Mutations in a helical minibinder against adenylyl-sulfate kinase

The starting design is an 89-residue helical minibinder that lays its first and third helices against a mostly helical patch of adenylyl-sulfate kinase from Desulfovibrionales. All structures and outcomes here are computed rather than measured, with each effect resting on an assessment of the predicted interface.

Target sequence: MKNKTETAREDVPQREDRRPQGPLTARSGTALWFTGLPGSGKSTLALAVREALAARGVEAELLQMDVRRKVYTPRLTYTDEERELAYALFVEEAAELAARGALVLLDASGPKLAMRRAARERIGRFAEVHLRCRPATAMAREAARPEGRVMAGLYAKAMARKVTGRDFPGLGQVIGVDVPFEEDPGAELVLEADRADVAALRDKVLERFEGWWPDPVHRR

Starting binder sequence: SQEEEDLELIVQAIELLIINGARFLDDPNFTQEELQRELEKIVKKRLKLSKKNKKILIDYLKKFAEQGDEKIYEFFKQFFEKVEEMEGQ

The two are predicted to dock like this:
């Protein structure tokens, strides 16, 4: 329902064969996974890319782990076991959407290679877009963020826990403090997210994957 | 409680260290004199770090810096040296 807008299309649609016949949209759906530390700008970039594609008549399904895990694992303990389950369900949902021909934008840290590899194995056209960010910058951006995604003071609390042994209710394992991010040398695009604004990063994504987008002519 | 207040001060100190560490990395106009002033402000508000907790924090920040950025390690080291100076007065 959410991303399946029927919008005001013009009159192309009397053709029945007409899934787009471009070389990229006729075979399978596509997924781009924006990965990186909390605070690296994954959500901002994914939204900017989605908006730019929408302006070109290309719809994308946006899956954000911080939203979806409330459905997948509503206890929100952030244990290793819960994270493994949440990411398995995340990849399964993305693969199901892609199998139906959708363009899927995945927004999640995805700290383990195995998580991203699972998506690569299940989705025919898959790319990792890794937002590399110096840890101090990602942490500072996260510290400046309004409350509402996970927890105010996420990194500082995780570090204080390591220092003192004292727990913080609701604070699970924190990527970049408790759980390392495993970089993939095979990532299709690596962006230095702390060295460019979002518009520049967005344009690099659009350029790198030009030709991957569903054909907007078929929709109008 | 005192223990909860001390924990909150540790969190606040770490948060300020993260923010100023990013400035130290990213702002070419951030001078050593400004660094010393910011460290003093942090120390004045966070003097409740026990000797034990300072050592643990230093050891953790060393590991953190070894993951990526020597400048961040030197920044944290200067902070804890400043804490020692002010508590020793």
């Amino acid at each position: 329902m959410k991303n399946k807008t029927e919008t005001a299309r013009e009159d192309v649609p009397q053709r029945e064969d007409r899934r787009p016949q471009g070389p990229l949209t006729a075979r399978s759906g596509t997924a781009l996974w924006f990965t990186g530390l909390p605070g690296s700008g994954k959500s901002t970039l994914a939204l900017a890319v989605r908006e730019a594609l929408a302006a070109r008549g290309v719809e994308a399904e946006l899956l954000q782990m911080d939203v979806r895990r409330k459905v997948y694992t509503p206890r929100l303990t952030y244990t290793d076991e819960e994270r493994e389950l949440a990411y398995a369900l995340f990849v399964e949902e993305a693969a199901e959407l892609a199998a139906r021909g959708a363009l899927v934008l995945l927004d999640a840290s995805g700290p383990k290679l195995a998580m991203r590899r699972a998506a690569r194995e299940r989705i025919g056209r898959f790319a990792e877009v890794h937002l590399r960010c110096r840890p101090a910058t990602a942490m500072a951006r996260e510290a400046a963020r309004p409350e509402g995604r996970v927890m105010a003071g996420l990194y500082a609390k995780a570090m204080a826990r390591k220092v003192t042994g004292r727990d913080f209710p609701g604070l699970g394992q924190v990527i970049g403090v408790d759980v390392p991010f495993e970089e993939d040398p095979g990532a299709e695009l690596v962006l230095e997210a702390d060295r460019a604004d979002v518009a520049a990063l967005r344009d690099k994504v659009l350029e790198r994957f030009e030709g991957w987008w569903p054909d907007p002519v078929h929709r109008r | 409680s005192q223990e909860e207040e001390d924990l909150e001060l540790i969190v606040q100190a770490i948060e300020l260290l993260i923010i100023n560490g990013a400035r130290f990395l990213d702002d070419p106009n951030f001078t050593q004199e400004e660094l010393q002033r910011e460290l003093e402000k942090i120390v004045k508000k966070r003097l409740k770090l026990s000797k034990k907790n300072k050592k643990i924090l230093i050891d953790y920040l060393k590991k953190f810096a070894e993951q990526g950025d020597e400048k961040i390690y030197e920044f944290f080291k200067q902070f804890f040296e400043k804490v020692e100076e002010m508590e020793g007065q």

Below, residues numbered up to 89 are the binder's and higher numbers are the target's. Helix 1 runs L7, I10, V11, I14 and I18 along a largely nonpolar target surface that includes M139, A156, M159, A160 and F168, and its D26 forms a salt bridge with R134. Helix 3 surrounds V163 and brings Y60 and F64 against M159, while I72 in helix 4 meets A136.

1. L7K/I18V/F64G alters three hydrophobic contacts: L7 with T164, R166 and F168, I18 with M139, A140 and M159, and F64 with P135 and both methionines. Predicted binding is far weaker, and the starting design remains the current lead. The variant cannot be placed reliably. Removing side-chain bulk around the methionines is a plausible cause, though the three effects cannot be separated.

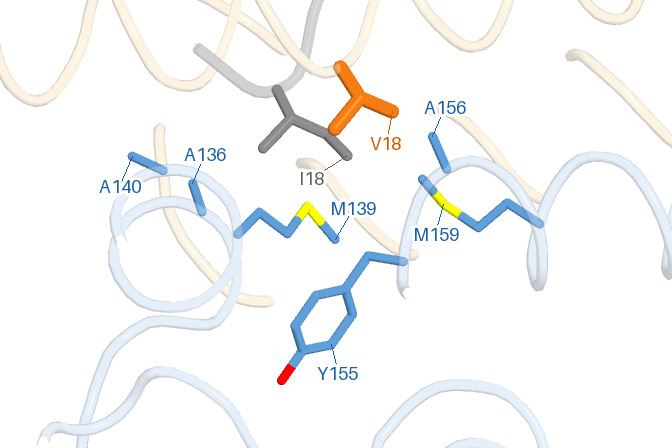
I18V near target M139, A140 and M159, with the old side chain gray, the new one orange and target residues blue. Throughout, dashed lines are the polar contacts of just the one model drawn; a bond that most other predictions lack is treated as absent in the text.

2. I14H/I19T/A22Y falls within helix 1, where I14 lies against A156, M159 and A160, and I19 and A22 graze the area around A140. Predicted affinity falls sharply, and the mutations are dropped. No dependable binding pose emerges. A polar histidine ring or a bulky tyrosine may fit poorly against this alanine-rich surface.

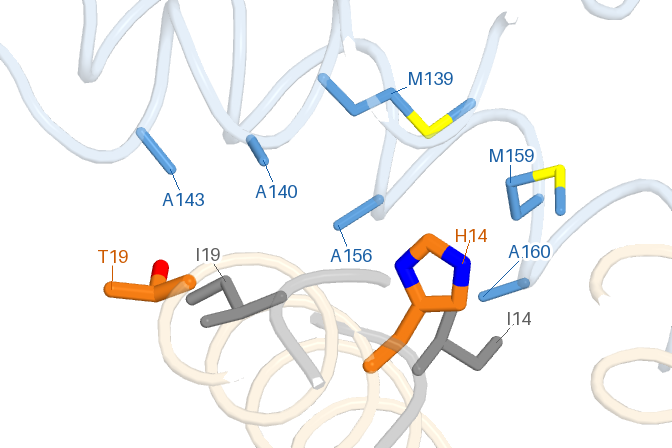
I14H and I19T with target A140, A143, A156 and M159.

3. A13I/I18L/Y60A changes A13, which has no consistent target contact, I18 beside the methionines, and Y60, which rests on M159, K162 and V177. The combination is predicted to boost binding greatly and becomes the current lead. The binder shifts: L18 meets Y155, A60 meets V163, E15 reaches A152, and A22 settles against A140 and A144, while D26 loses its bridge to R134. Removing the large tyrosine may let the helices seat better, but either accompanying mutation could contribute.

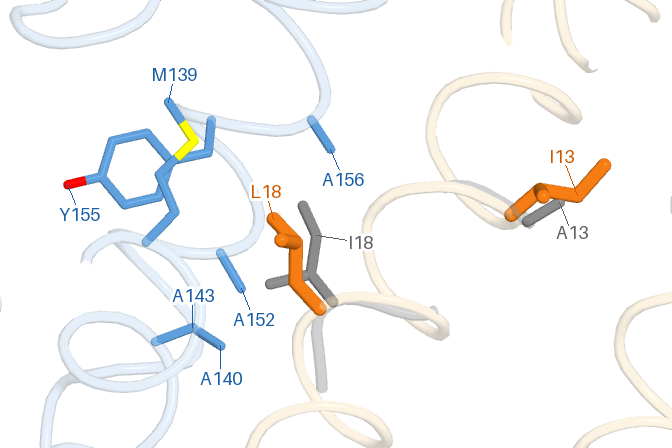
I18L and A13I with target M139, A152 and Y155, the old binder superimposed on the new pose.

4. A22Y/D69Q/I72L replaces A22, now against A140 and A144, and two residues touching T137: I72 and the loop residue D69, which makes a backbone hydrogen bond there. Predicted binding is much weaker, so the current lead stands. None of the new residues holds a steady contact, and binder L25 leaves R141. Tyrosine may be too large for its site, and losing the hold on T137 could be just as costly.

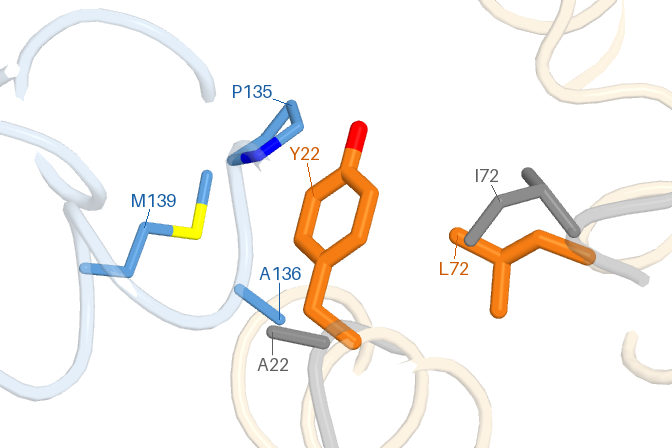
A22Y and I72L with target P135, A136 and M139, the old binder overlaid on the new pose.

5. In I19R/L25Q/F64L, the original I19 lightly brushes R149 and A152, L25 leans on R141, and F64 covers A136, M139 and M159. The set is predicted to diminish binding severely and is not kept. With the pose uncertain, contacts offer no explanation. An arginine near R149 could be repelled, and the other two mutations give up nonpolar surface.

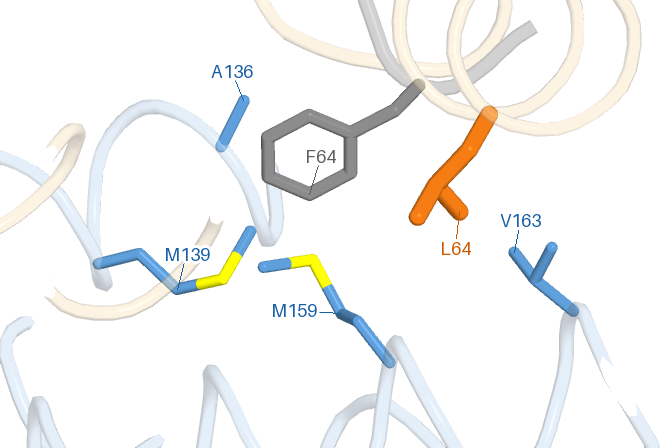
F64L beside target A136, M139 and M159.

6. G68P changes a single loop glycine that skims R134, A136 and T137. Predicted affinity falls, and glycine stays. Proline makes no lasting contact, and the binder loses packing between V11 and A156, L25 and R141, and Q67 and P135. Its ring restricts the backbone, probably disturbing a loop shape that helps position the helices.

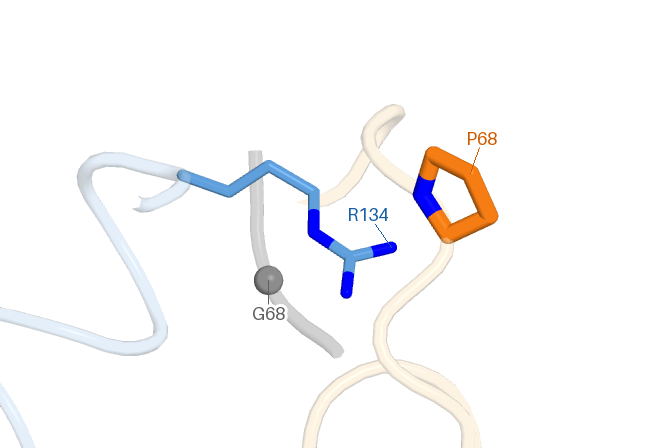
G68P near target R134, with the old binder laid over the new pose.

7. A22G removes the helix 1 methyl group that sits against A140 and A144. Predicted binding is stronger, and this variant becomes the current lead. G22 only grazes A140, R141 and A144, but nearby I19 gains a contact with A143. Glycine usually costs helix stability, yet here it may let the binder and target helices approach more closely.

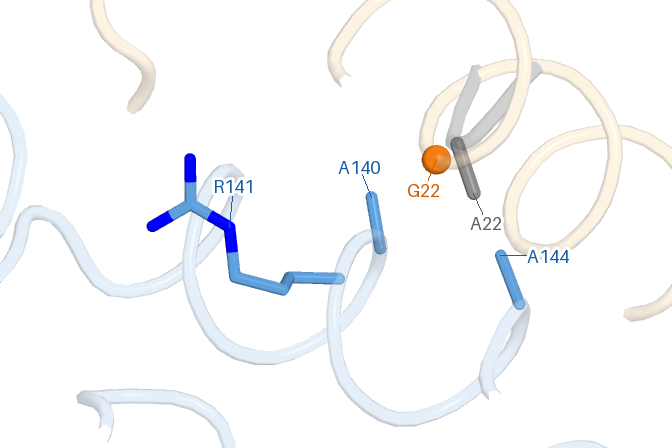
A22G facing target A140, R141 and A144.

8. L18I/D26K/Q67N involves L18 against M139 and Y155, D26 in a salt bridge with R141, and Q67, whose backbone hydrogen-bonds to that of A136. Predicted affinity is essentially unchanged, and the current lead is retained. I18 touches A152 and Y155, N67 keeps the backbone bond, and K26 reaches A144 while sitting near the like charge of R141. The salt bridge appears dispensable, unless the other changes compensate for it.

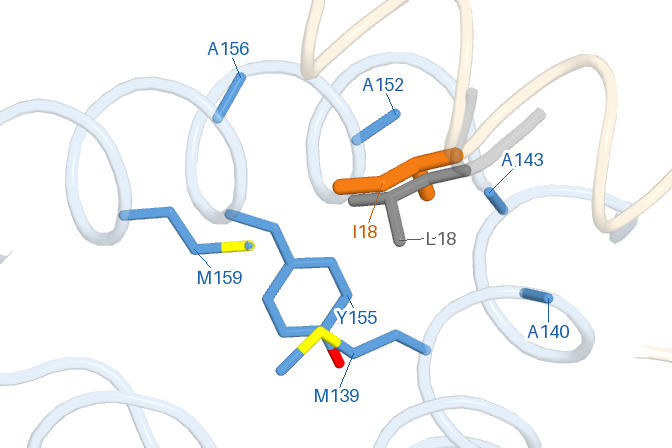
L18I among target M139, A152 and Y155.

9. E4V/G22D/F64Y changes E4, which has no regular partner, G22 opposite A140, and F64 on A136 and the methionines. Predicted affinity falls steeply, and the variant is set aside. Y64 keeps those contacts and adds a hydrogen bond to the A136 backbone, while D22 meets A140 and V4 brushes R166. However, L25 and D26 release R141, and Q67 loses its backbone bond. Crowding by the aspartate or the added hydroxyl may push this end of the binder away.

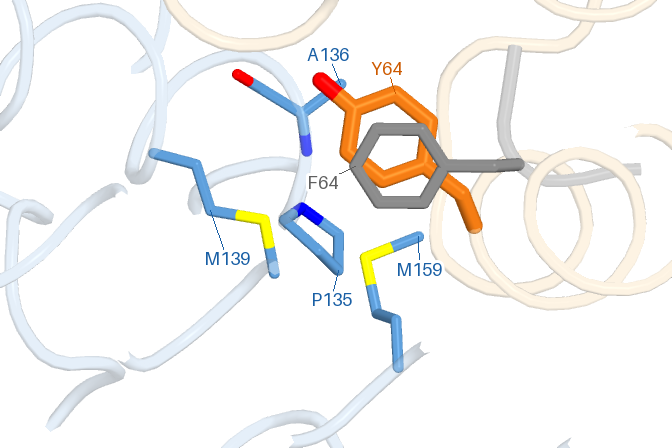
F64Y with target P135, A136, M139 and M159.

10. I19S/I56V/A60L alters I19, against A143 and A152, and two helix 3 residues at V163, which I56 contacts fully and A60 only lightly. Predicted binding holds about level, leaving the current lead in place. S19 makes only glancing contacts, V56 retains V163, and L60 reaches both M159 and V163. These sites seem tolerant, although added packing at 60 might offset a loss at 19.

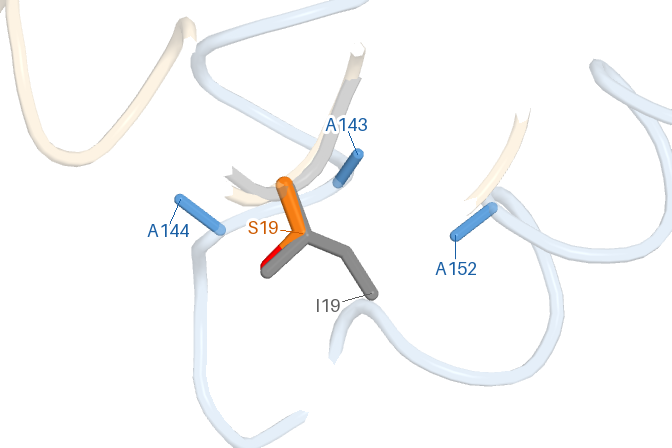
I19S near target A143, A144 and A152.

11. E4N/Q67I/D69Q replaces the unengaged E4, Q67 with its backbone bond to A136, and D69, which touches R134 and hydrogen-bonds to T137 through both backbone and side chain. Predicted binding is far weaker, and none of the three is kept. In a shifted pose, N4 bonds to R166, I67 meets the methionines and Q69 rests on A136. The hydrogen bonds from 67 and 69 are gone, suggesting that the new contacts cannot replace them.

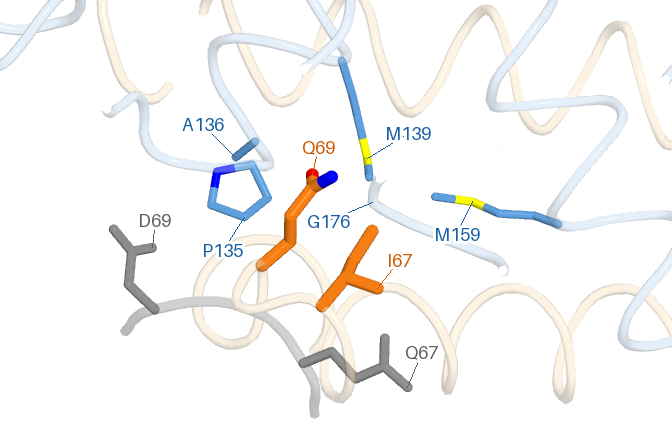
Q67I and D69Q with target A136, M139 and M159, the old binder superimposed on the new pose.

12. E4D shortens an acidic side chain near the start of helix 1 that has no stable target contact. Predicted affinity is about the same, so E4 stays. D4 does form a salt bridge with R166, but a pair at the interface edge competes with water and probably adds little.

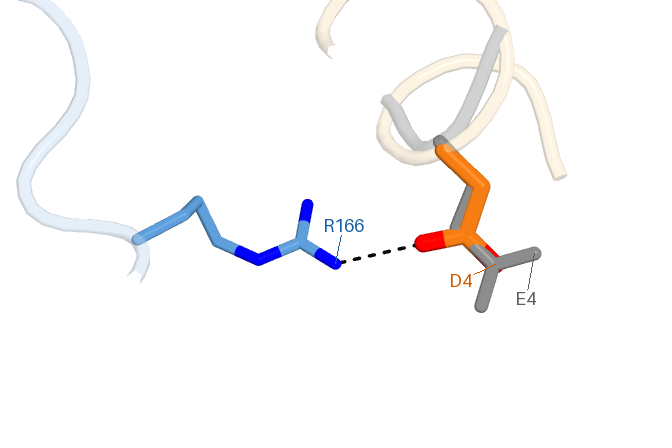
E4D beside target R166.

13. I56A/K63D/Q67D lies along helix 3, where I56 touches V163, K63 has no steady partner and Q67 bonds to the A136 backbone. The mutations leave predicted binding much as it was and are not carried forward. A56 retains only slight contact with V163, which L57 now meets. D63 stays unengaged, and D67 keeps the backbone bond while touching P135. As with asparagine, a polar replacement at 67 seems compatible with that bond.

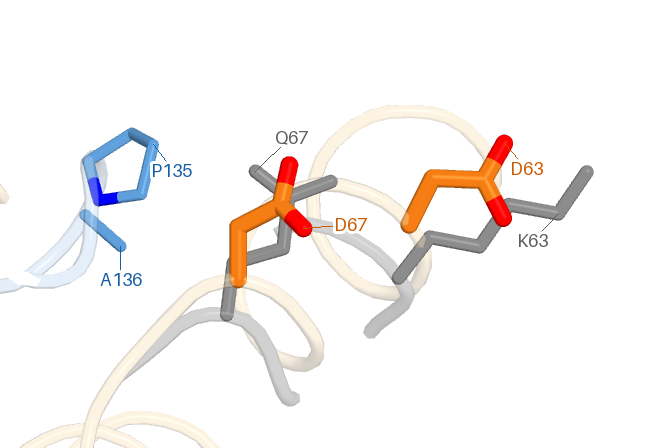
Q67D and K63D with target P135 and A136.

14. I19R/L25K/G68I changes I19 on A143 and A152, L25 on R141, and the loop glycine beside A136 and T137. Together they are predicted to diminish binding greatly, and the current lead stands. R19 lies against A143 and A144, but K25 and I68 find no steady contact, and D26 loses its salt bridge. Lysine may be repelled by R141, and branched isoleucine may distort the loop, as proline seems to.

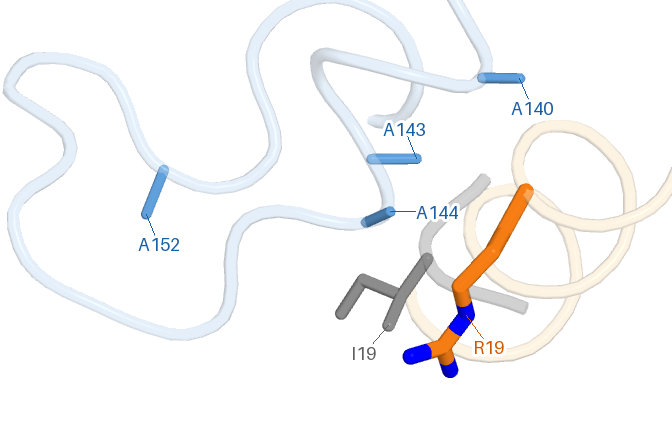
I19R near target A140, A143, A144 and A152.

15. D69A removes the carboxylate from the loop residue that touches R134 and hydrogen-bonds to T137. Predicted affinity falls sharply, so aspartate is retained. A69 contacts only A136, and the binder shifts, separating I10 from A160, I14 from M159 and L25 from R141. This lone mutation suggests that D69 sets the register of the whole interface, consistent with both trials containing D69Q.

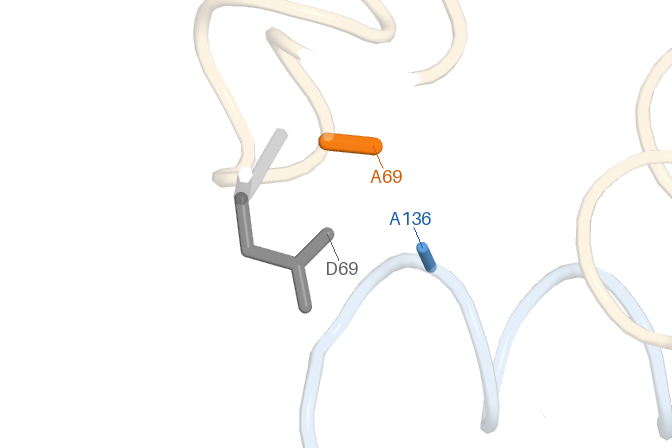
D69A beside target A136, with the old binder overlaid on the new pose.

16. I14S puts a small polar residue where isoleucine meets A156, M159 and A160. Predicted binding is about equal, and the current lead keeps I14. Serine still contacts A156 and M159, while L18 gains M159 and L7 gains T164. Neighbors apparently make up for a smaller side chain, so any difficulty with histidine in trial 2 may reflect size more than polarity.

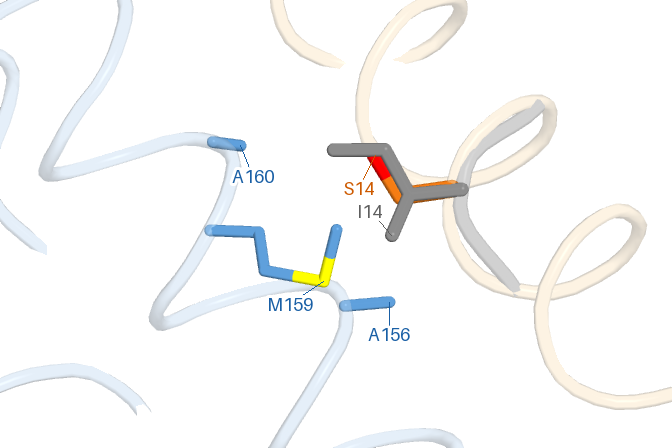
I14S facing target A156, M159 and A160.

The best design overall is the trial 7 variant, A13I/I18L/A22G/Y60A relative to the start. Its interface is modelled with confidence, and its predicted binding is far stronger than that of the starting design.

Final binder sequence: SQEEEDLELIVQIIELLLINGGRFLDDPNFTQEELQRELEKIVKKRLKLSKKNKKILIDALKKFAEQGDEKIYEFFKQFFEKVEEMEGQ

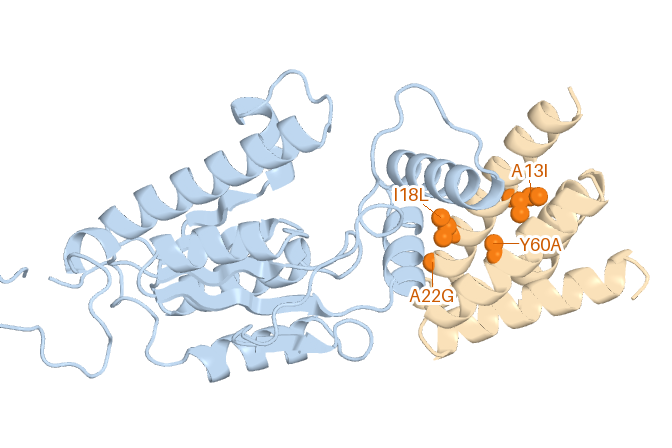
The whole final complex, with the target pale blue, the binder pale orange and side chains that differ from the start as orange spheres.

Against this target, the predictions favor a closely seated hydrophobic face anchored by a polar loop. The clearest evidence, from single mutations, supports aspartate at binder position 69 to hydrogen-bond with target T137, glycine beside it at 68, and glycine at 22 opposite A140 and A144. Grouped mutations give less certain support for phenylalanine at 64 over M139 and M159, leucine at 25 against R141, leucine or isoleucine at 18 by Y155, and alanine or leucine rather than tyrosine at 60. L7, I10 and V11 extend the nonpolar face, though none is tested alone.

The predictions tolerate smaller residues at 14, 19 and 56, and polar replacements at 67 that keep its backbone bond to A136. Salt bridges from 4 or 26 appear to matter little. The main changes to avoid are replacing D69, stiffening the loop at 68 and, more tentatively, adding bulk at 22 or substituting L25 or F64.